Designing a minibinder against Spx

The binder in this run covered a mostly helical patch of Spx, a transcriptional regulator from Bacillales. The patch mixes hydrophobic side chains with charged ones and is bordered by loops. The binder, 85 residues long, faced it with a sheet of four strands.

Target sequence: MLKLYIKPGCTSCRKAKKWLEANGIAFVERNIFTKSLTLSEIMEIFRLTDNGTDDVISMRSRVAKNKIADMNQLSLKELYNFIQENPSILKSPIIHDEKRLMVGYNEHQIRRFIPKSVRLLYLHEAQKII

Starting binder: MSEKALRKFEELARELEENGYEVVAAKEPDYLYMLFRSKERPGSWAVAKLEPEGGSIRYRLWVSKVSPEEVEEIEEIFKKVLEAQ

All structures and binding effects described here were predicted by computer, not measured in a laboratory. Each round mutated the best design so far and was compared with it. Mutations always refer to the binder.

Round 1. Lys49Gln removed a positive charge from strand 3, where the lysine had no lasting contact with Spx. The prediction was unfavorable, and the mutation was dropped. The glutamine found no partner either. Elsewhere, binder Arg60 sat close to the target's Arg47, and binder Val24 lost touch with the target's Tyr80. Repulsion between the arginines may have contributed, though any effect was indirect.

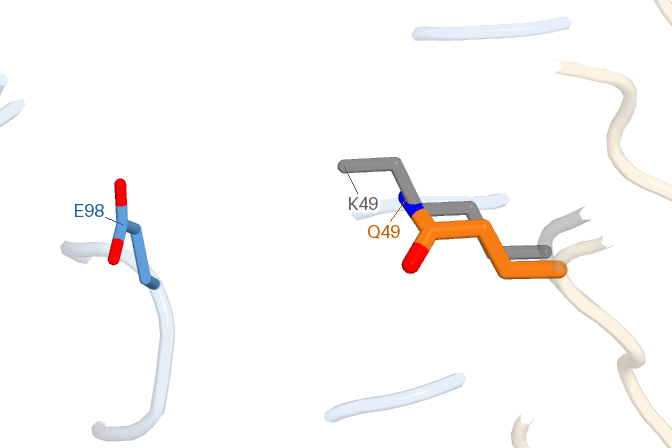
Lys49Gln near the target's Glu98, with the old side chain in gray, the new one in orange and target residues in blue. Throughout, dashed lines are the polar contacts of just the one model drawn; the text counts only contacts that most of the models share.

Round 2. Glu22Gln+Tyr33Phe+Leu35Lys+Arg60Glu altered three strands. On strand 1, Glu22 had hydrogen-bonded to the backbone of the target's Leu76. On strand 2, Tyr33 had hydrogen-bonded to Spx's Glu44 and Arg47, and Leu35 had rested against its Met43, Leu76 and Tyr80. Arg60, on strand 4, had only grazed the target's Glu98. Predicted affinity decreased sharply, and the starting design stayed. The variant could not be placed reliably on Spx. A charged lysine among hydrophobic side chains was a plausible cause, but it was not tested alone.

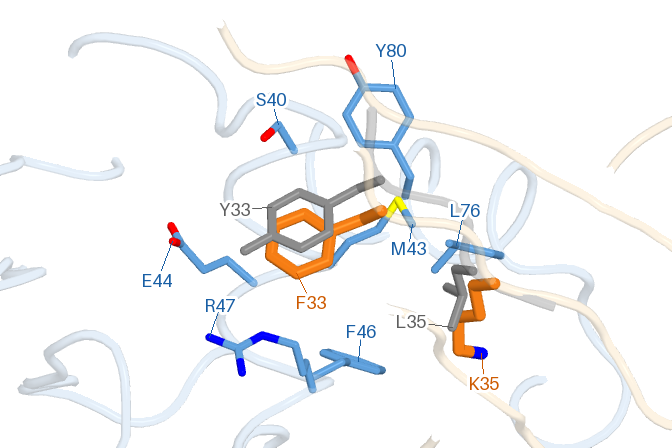
Tyr33Phe and Leu35Lys, with target residues including Met43, Glu44, Arg47 and Leu76.

Round 3. Next came Glu22Tyr+Glu28Ser+Arg37Thr+Gly43Thr. Glu22, Glu28 (strand 1) and Arg37 (strand 2) had hydrogen-bonded to the target's Leu76 backbone, Ser40 and Leu74 backbone, respectively. Gly43, in a loop, had brushed the target's Asn72. Modelled binding worsened greatly, and the set was discarded. No trustworthy complex emerged. Serine and threonine may have been too short to replace the long polar side chains, although the blame could not be divided.

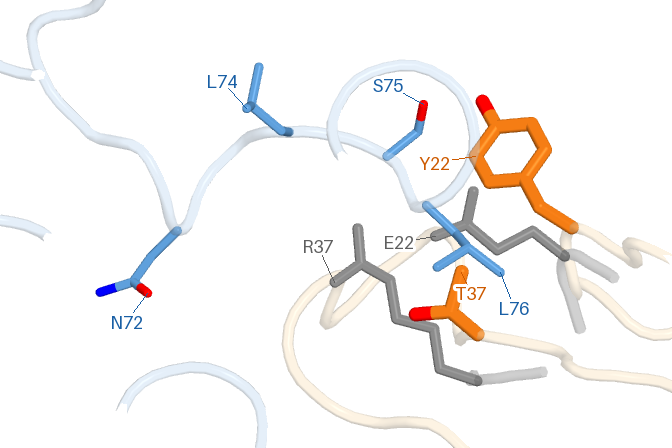
Glu22Tyr and Arg37Thr beside the target's Asn72, Leu74, Ser75 and Leu76.

Round 4. Val24Phe+Ala26Gln+Arg37Val+Trp62Gln enlarged two small residues on strand 1 and shrank two large ones elsewhere. Val24 had touched Spx's Met43, Leu76 and Tyr80, and Ala26 its Leu39, Ser40 and Met43. Arg37 had bonded to the target's Leu74 backbone, while Trp62, on strand 4, had lain against its Arg47. This form was predicted to grip far less tightly and was set aside. Its position on Spx was uncertain. Crowding along strand 1 or the loss of the arginine's hydrogen bond could each have been responsible.

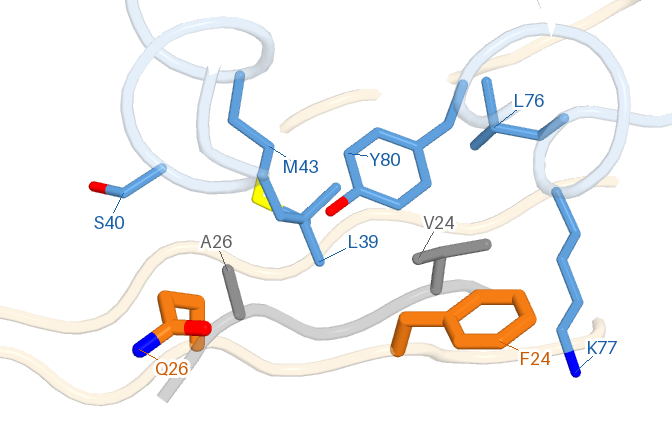
Val24Phe and Ala26Gln facing target residues including Leu39, Met43, Leu76 and Tyr80.

Round 5. Val24Glu put a charge on strand 1, where the valine had nestled against the target's Met43, Leu76 and Tyr80. With it in place, predicted binding fell, so the valine stayed. The glutamate touched Spx's Leu76 and Lys77, leaving Met43 and Tyr80 behind. A carboxylate gives up favorable contact with water when covered, and this greasy surface probably offered little in return.

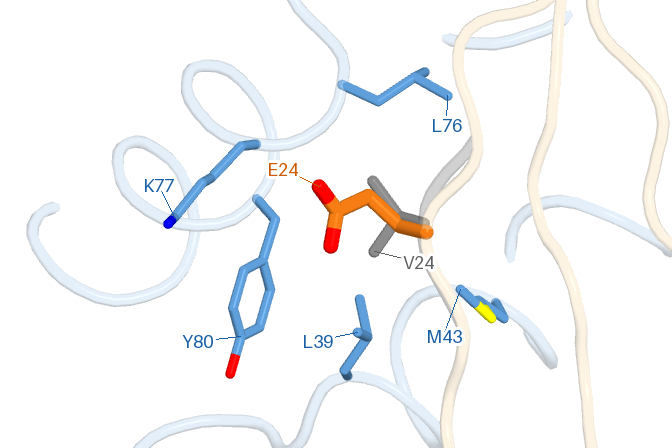
Val24Glu with the target's Leu39, Met43, Leu76, Lys77 and Tyr80.

Round 6. Glu22Asn+Val24Leu changed the same stretch, where Glu22 had held the target's Leu76 backbone and Val24 had met its Met43, Leu76 and Tyr80. The pair was computed to be favorable and became the best design so far. Asn22 kept the hydrogen bond and also touched Spx's Ser75. Leu24 now lay against its Leu39, Leu76 and Lys77, and the binder's Gly43 gained backbone hydrogen bonding to the target's Thr53. The longer leucine may have fitted the hydrophobic patch better, though neither mutation was isolated.

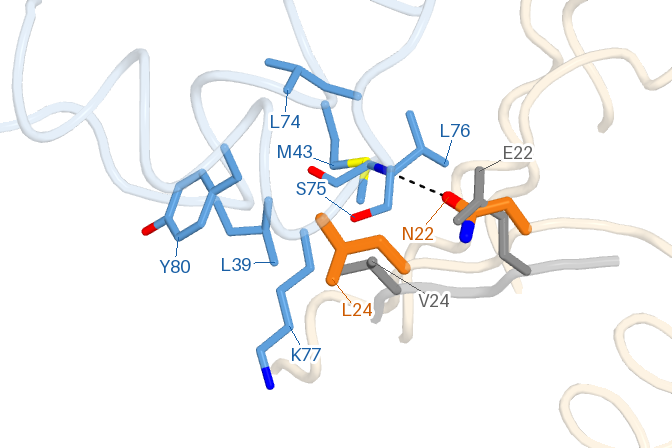
Val24Leu and Glu22Asn, with target residues including Leu39, Ser75, Leu76 and Lys77.

Round 7. Trp45Leu trimmed a bulky residue on strand 3. The tryptophan had touched the target's Phe46, Thr49, Gly52, Thr53 and Val56, hydrogen-bonding to Thr49 and the Phe46 backbone. Predicted affinity increased, and the leucine was carried forward. It touched only Spx's Phe46 and Gly52. Binder Arg37 gained a hydrogen bond to the target's Met71 backbone, while the bonding to its Thr53 and Asn51 disappeared. So many lost contacts made a poor explanation for a gain, but a smaller side chain may have let the sheet settle more comfortably.

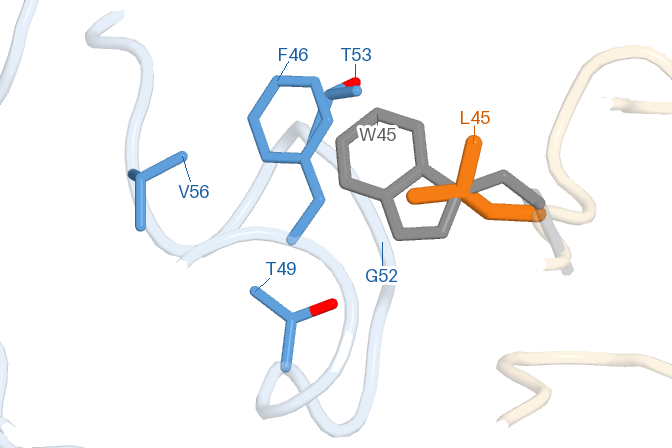
Trp45Leu with the target's Phe46, Thr49, Gly52, Thr53 and Val56.

Round 8. Asn22Glu+Ser64Ile restored the original glutamate and changed strand 4. Asn22 had bonded to the target's Leu76 backbone, and Ser64 had bonded to its Thr49 backbone while touching Asn51. Modelled binding held, and the round 7 design remained the best so far. Glu22 made the same contacts as the asparagine. Ile64, lacking a hydroxyl, kept only the contact with Spx's Asn51, which suggested that the serine's hydrogen bond was dispensable.

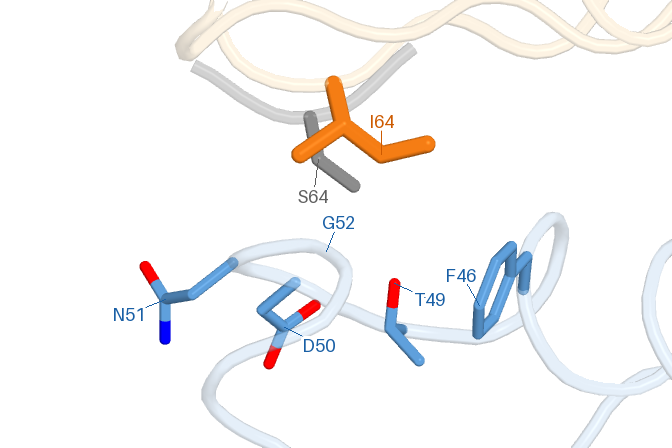
Ser64Ile with target residues including Thr49, Asp50 and Asn51.

Round 9. Gly43Glu+Ser64Ile paired the same replacement of Ser64, and its bond to the target's Thr49, with a change at a loop glycine that skimmed Spx's Asn72. This form was expected to grip about as tightly and was not adopted. Ile64 again leaned on the target's Asn51. Glu43 hardly reached Asn72, so its charge probably stayed out in water.

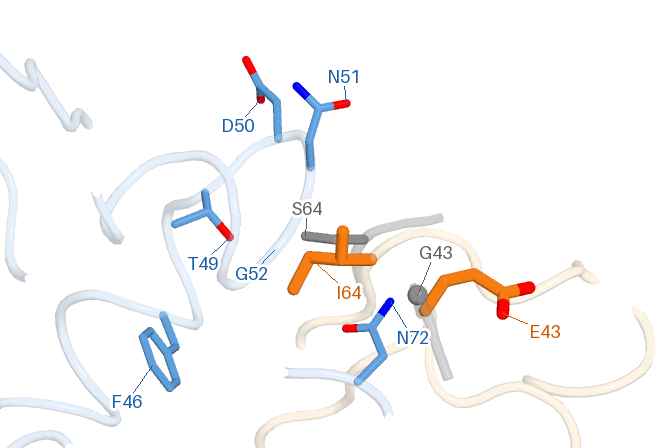
Ser64Ile and Gly43Glu, with target residues including Thr49, Asn51 and Asn72.

Round 10. Asn22Glu+Tyr33Met+Ser64Ile+Phe78Ala added two mutations to the round 8 pair, whose old residues had bonded to the target's Leu76 and Thr49 backbones. Tyr33 had touched Spx's Met43 and hydrogen-bonded to its Glu44 and Arg47. Phe78, in the binder's second helix, had made no persistent contact. With all four in place, predicted binding rose, making this the best design so far. Met33 lay against the target's Met43 and Glu44 without hydrogen bonds. Binder Glu28 and Tyr31 settled against Spx's Ser40, and Arg37 bonded to its Asn72 backbone instead of Met71. Since the round 8 pair had been neutral, the gain likely involved Met33, Ala78 or both. A flexible methionine may have molded better to the target's helix.

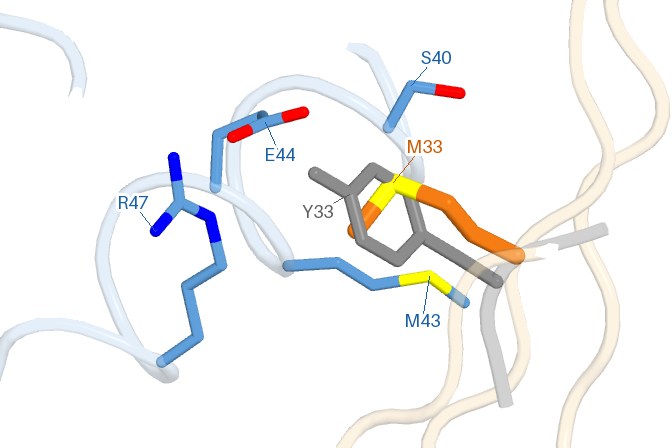
Tyr33Met with the target's Ser40, Met43, Glu44 and Arg47.

Round 11. Glu22Asn+Ile64Ala shortened the side chains touching the target's Ser75 and Leu76, and its Asn51, respectively. The computed effect was unfavorable, and neither was kept. Both new residues retained those contacts, and binder Lys65 even gained a salt bridge to Spx's Asp54, but Arg37 lost its bond to the target's Asn72. Asparagine had served well at 22 before, so the alanine's thinner cover of Asn51 was the likelier, though unproven, cause.

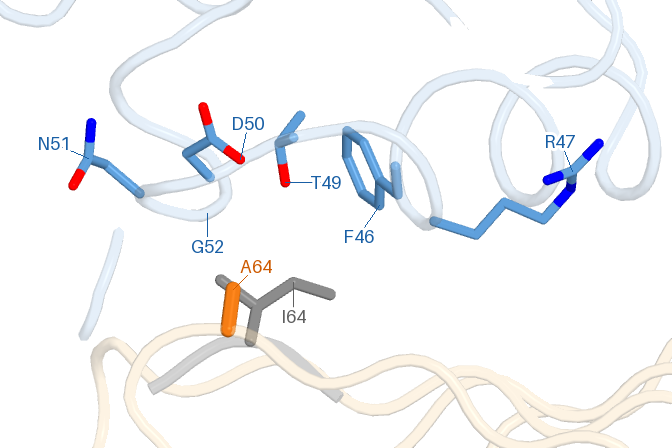
Ile64Ala with target residues including Thr49, Asp50 and Asn51.

Round 12. Leu35Lys+Leu45Met replaced leucines on strands 2 and 3. Leu35 had sat against Spx's Met43, Phe46 and Leu76, and Leu45 against its Phe46. Modelled affinity decreased steeply, and both leucines stayed. No dependable binding arrangement was found. Methionine is a mild substitute for leucine, so suspicion fell, as in round 2, on a lysine charge buried in the hydrophobic center.

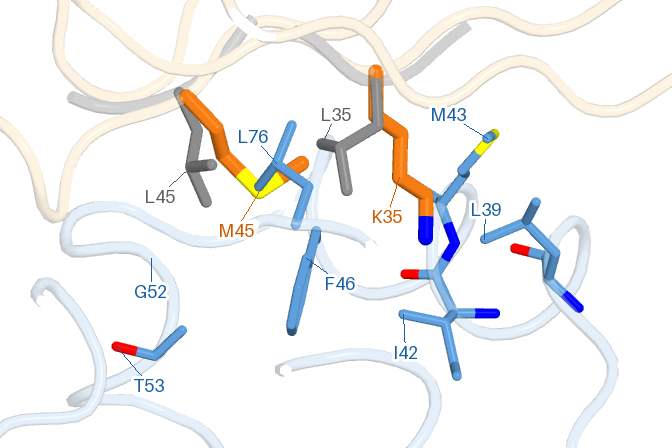
Leu35Lys and Leu45Met, laid onto the earlier design's pose, near target residues including Met43, Phe46 and Leu76.

Round 13. Arg60Lys kept the positive charge on strand 4, where the arginine by then formed a salt bridge with the target's Glu98. Predicted binding held steady, and the arginine was retained. The lysine made no lasting contact, so the bridge was apparently worth little, as is common for charge pairs exposed to water.

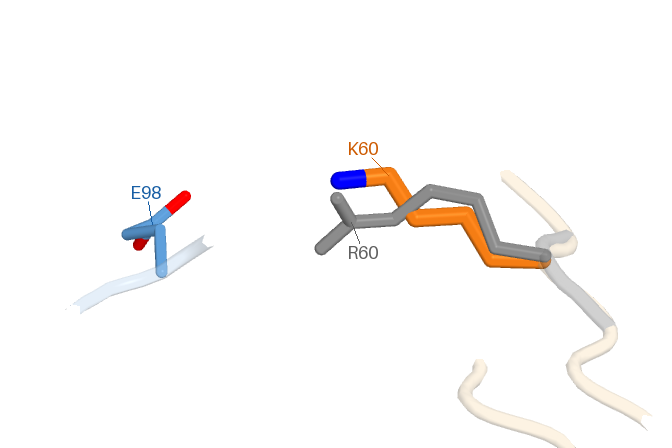
Arg60Lys and the target's Glu98.

Round 14. Pro42His changed a loop proline that had rested on the target's Asn72. The histidine form was predicted to grip just about as tightly and was not carried forward. His42 scarcely met Asn72, and binder Arg37 lost its bond to that residue's backbone. This edge of the interface seemed forgiving, which also argued against that lost bond alone explaining round 11.

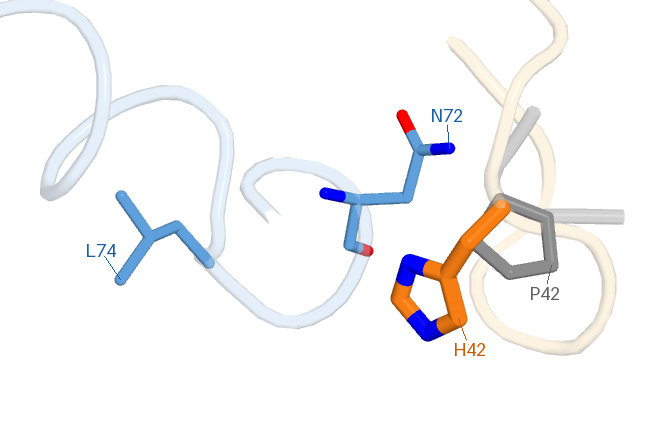
Pro42His with the target's Asn72 and Leu74.

Round 15. Leu24Tyr+Ala25Met+Ala26Gly+Pro42Met rewrote part of strand 1 and the same loop. Leu24 had touched Spx's Leu39, Leu76 and Lys77. Ala26 had sat against its Leu39 and Met43, which Ala25 only brushed, and Pro42 against its Asn72. With these in place, computed binding fell, and the set was dropped. Tyr24 added contact with the target's Tyr80, but Gly26 and both methionines made only glancing contacts. Glycine removes a methyl group and tends to destabilize strands, which may have outweighed the larger ring.

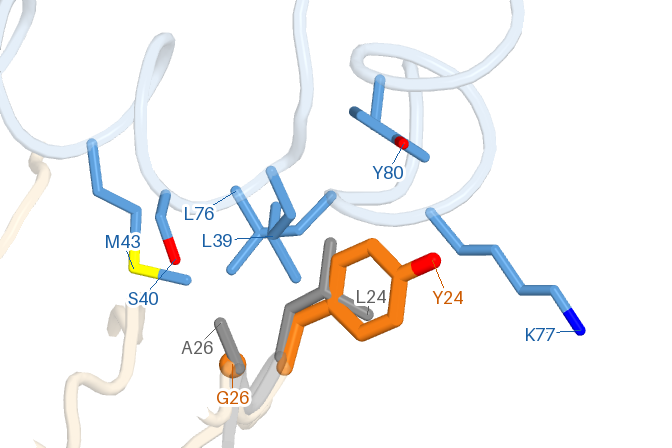
Leu24Tyr and Ala26Gly, with target residues including Leu39, Met43, Leu76 and Tyr80.

Round 16. Tyr31Phe removed the hydroxyl from a strand 2 ring that lay against the target's Ser40. It had essentially no predicted effect, and the tyrosine stayed. Phe31 kept the contact, suggesting that the hydroxyl added little.

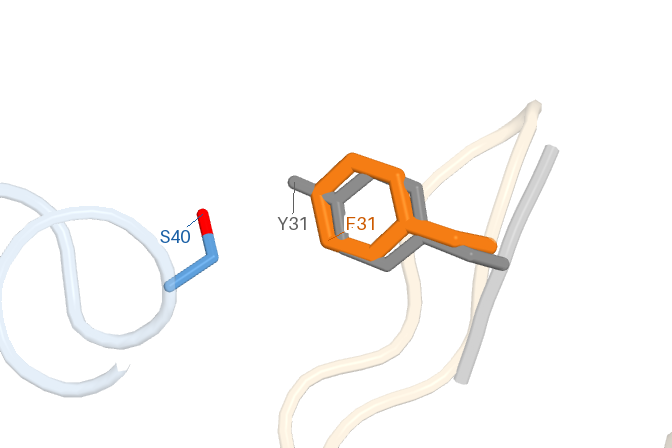
Tyr31Phe beside the target's Ser40.

Round 17. Glu22Phe+Ala25Asn+Phe36Tyr+Arg37Lys changed strands 1 and 2. Glu22 had hydrogen-bonded to the target's Leu76 backbone, and Arg37 to its Asn72 and Leu74 backbones. Ala25 had just skimmed Spx's Leu39 and Met43, and Phe36 its Leu76. Predicted affinity decreased drastically, and the variant was rejected. It could not be positioned with any certainty. Phenylalanine's side chain cannot hydrogen-bond, and lysine lacks arginine's broad fan of donors, so both backbone attachments may have failed together.

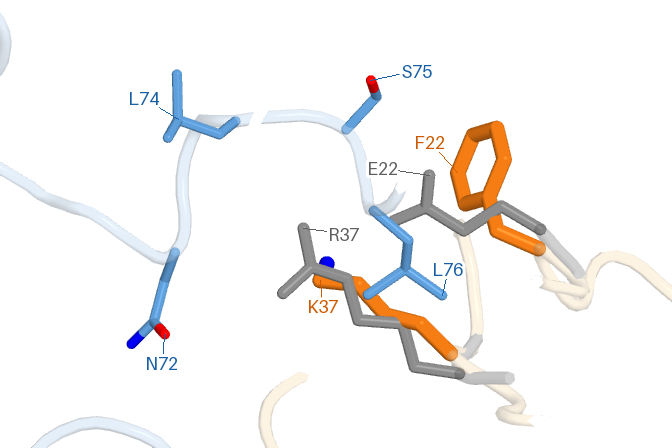
Arg37Lys and Glu22Phe, laid onto the earlier design's pose, beside the target's Asn72, Leu74, Ser75 and Leu76.

The best design overall came from round 10. It carried Val24Leu+Tyr33Met+Trp45Leu+Ser64Ile+Phe78Ala, had a confidently modelled interface and was predicted to bind far better than the start.

Final binder: MSEKALRKFEELARELEENGYEVLAAKEPDYLMMLFRSKERPGSLAVAKLEPEGGSIRYRLWVIKVSPEEVEEIEEIAKKVLEAQ

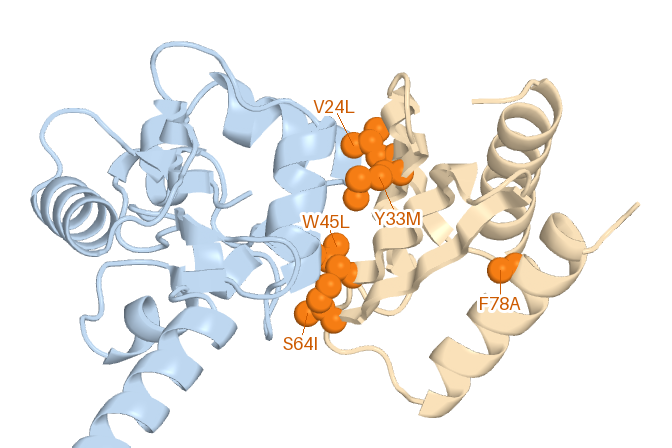
The final complex, with the target in pale blue, the binder in pale orange and side chains that differ from the start as orange spheres.

The predictions favored a hydrophobic center of modest side chains: binder Leu24, Ala26, Met33, Leu35 and Leu45 over the target's Leu39, Met43, Phe46 and Leu76. Around it, they favored glutamate or asparagine at 22 and arginine at 37 to hydrogen-bond with the target backbone near Leu74 and Leu76, although every replacement of Arg37 came with other mutations. Binder Val47 and Trp62 covered Spx's Arg47, and Ile64 met its Asn51. Lys49, which ended up paired with the target's Glu44, looked worth keeping, while positions 31, 42, 43 and 60 tolerated some change. The predictions argued against charge at 24 and probably 35, against tryptophan's bulk at 45 and, more tentatively, against glycine at 26 or alanine at 64.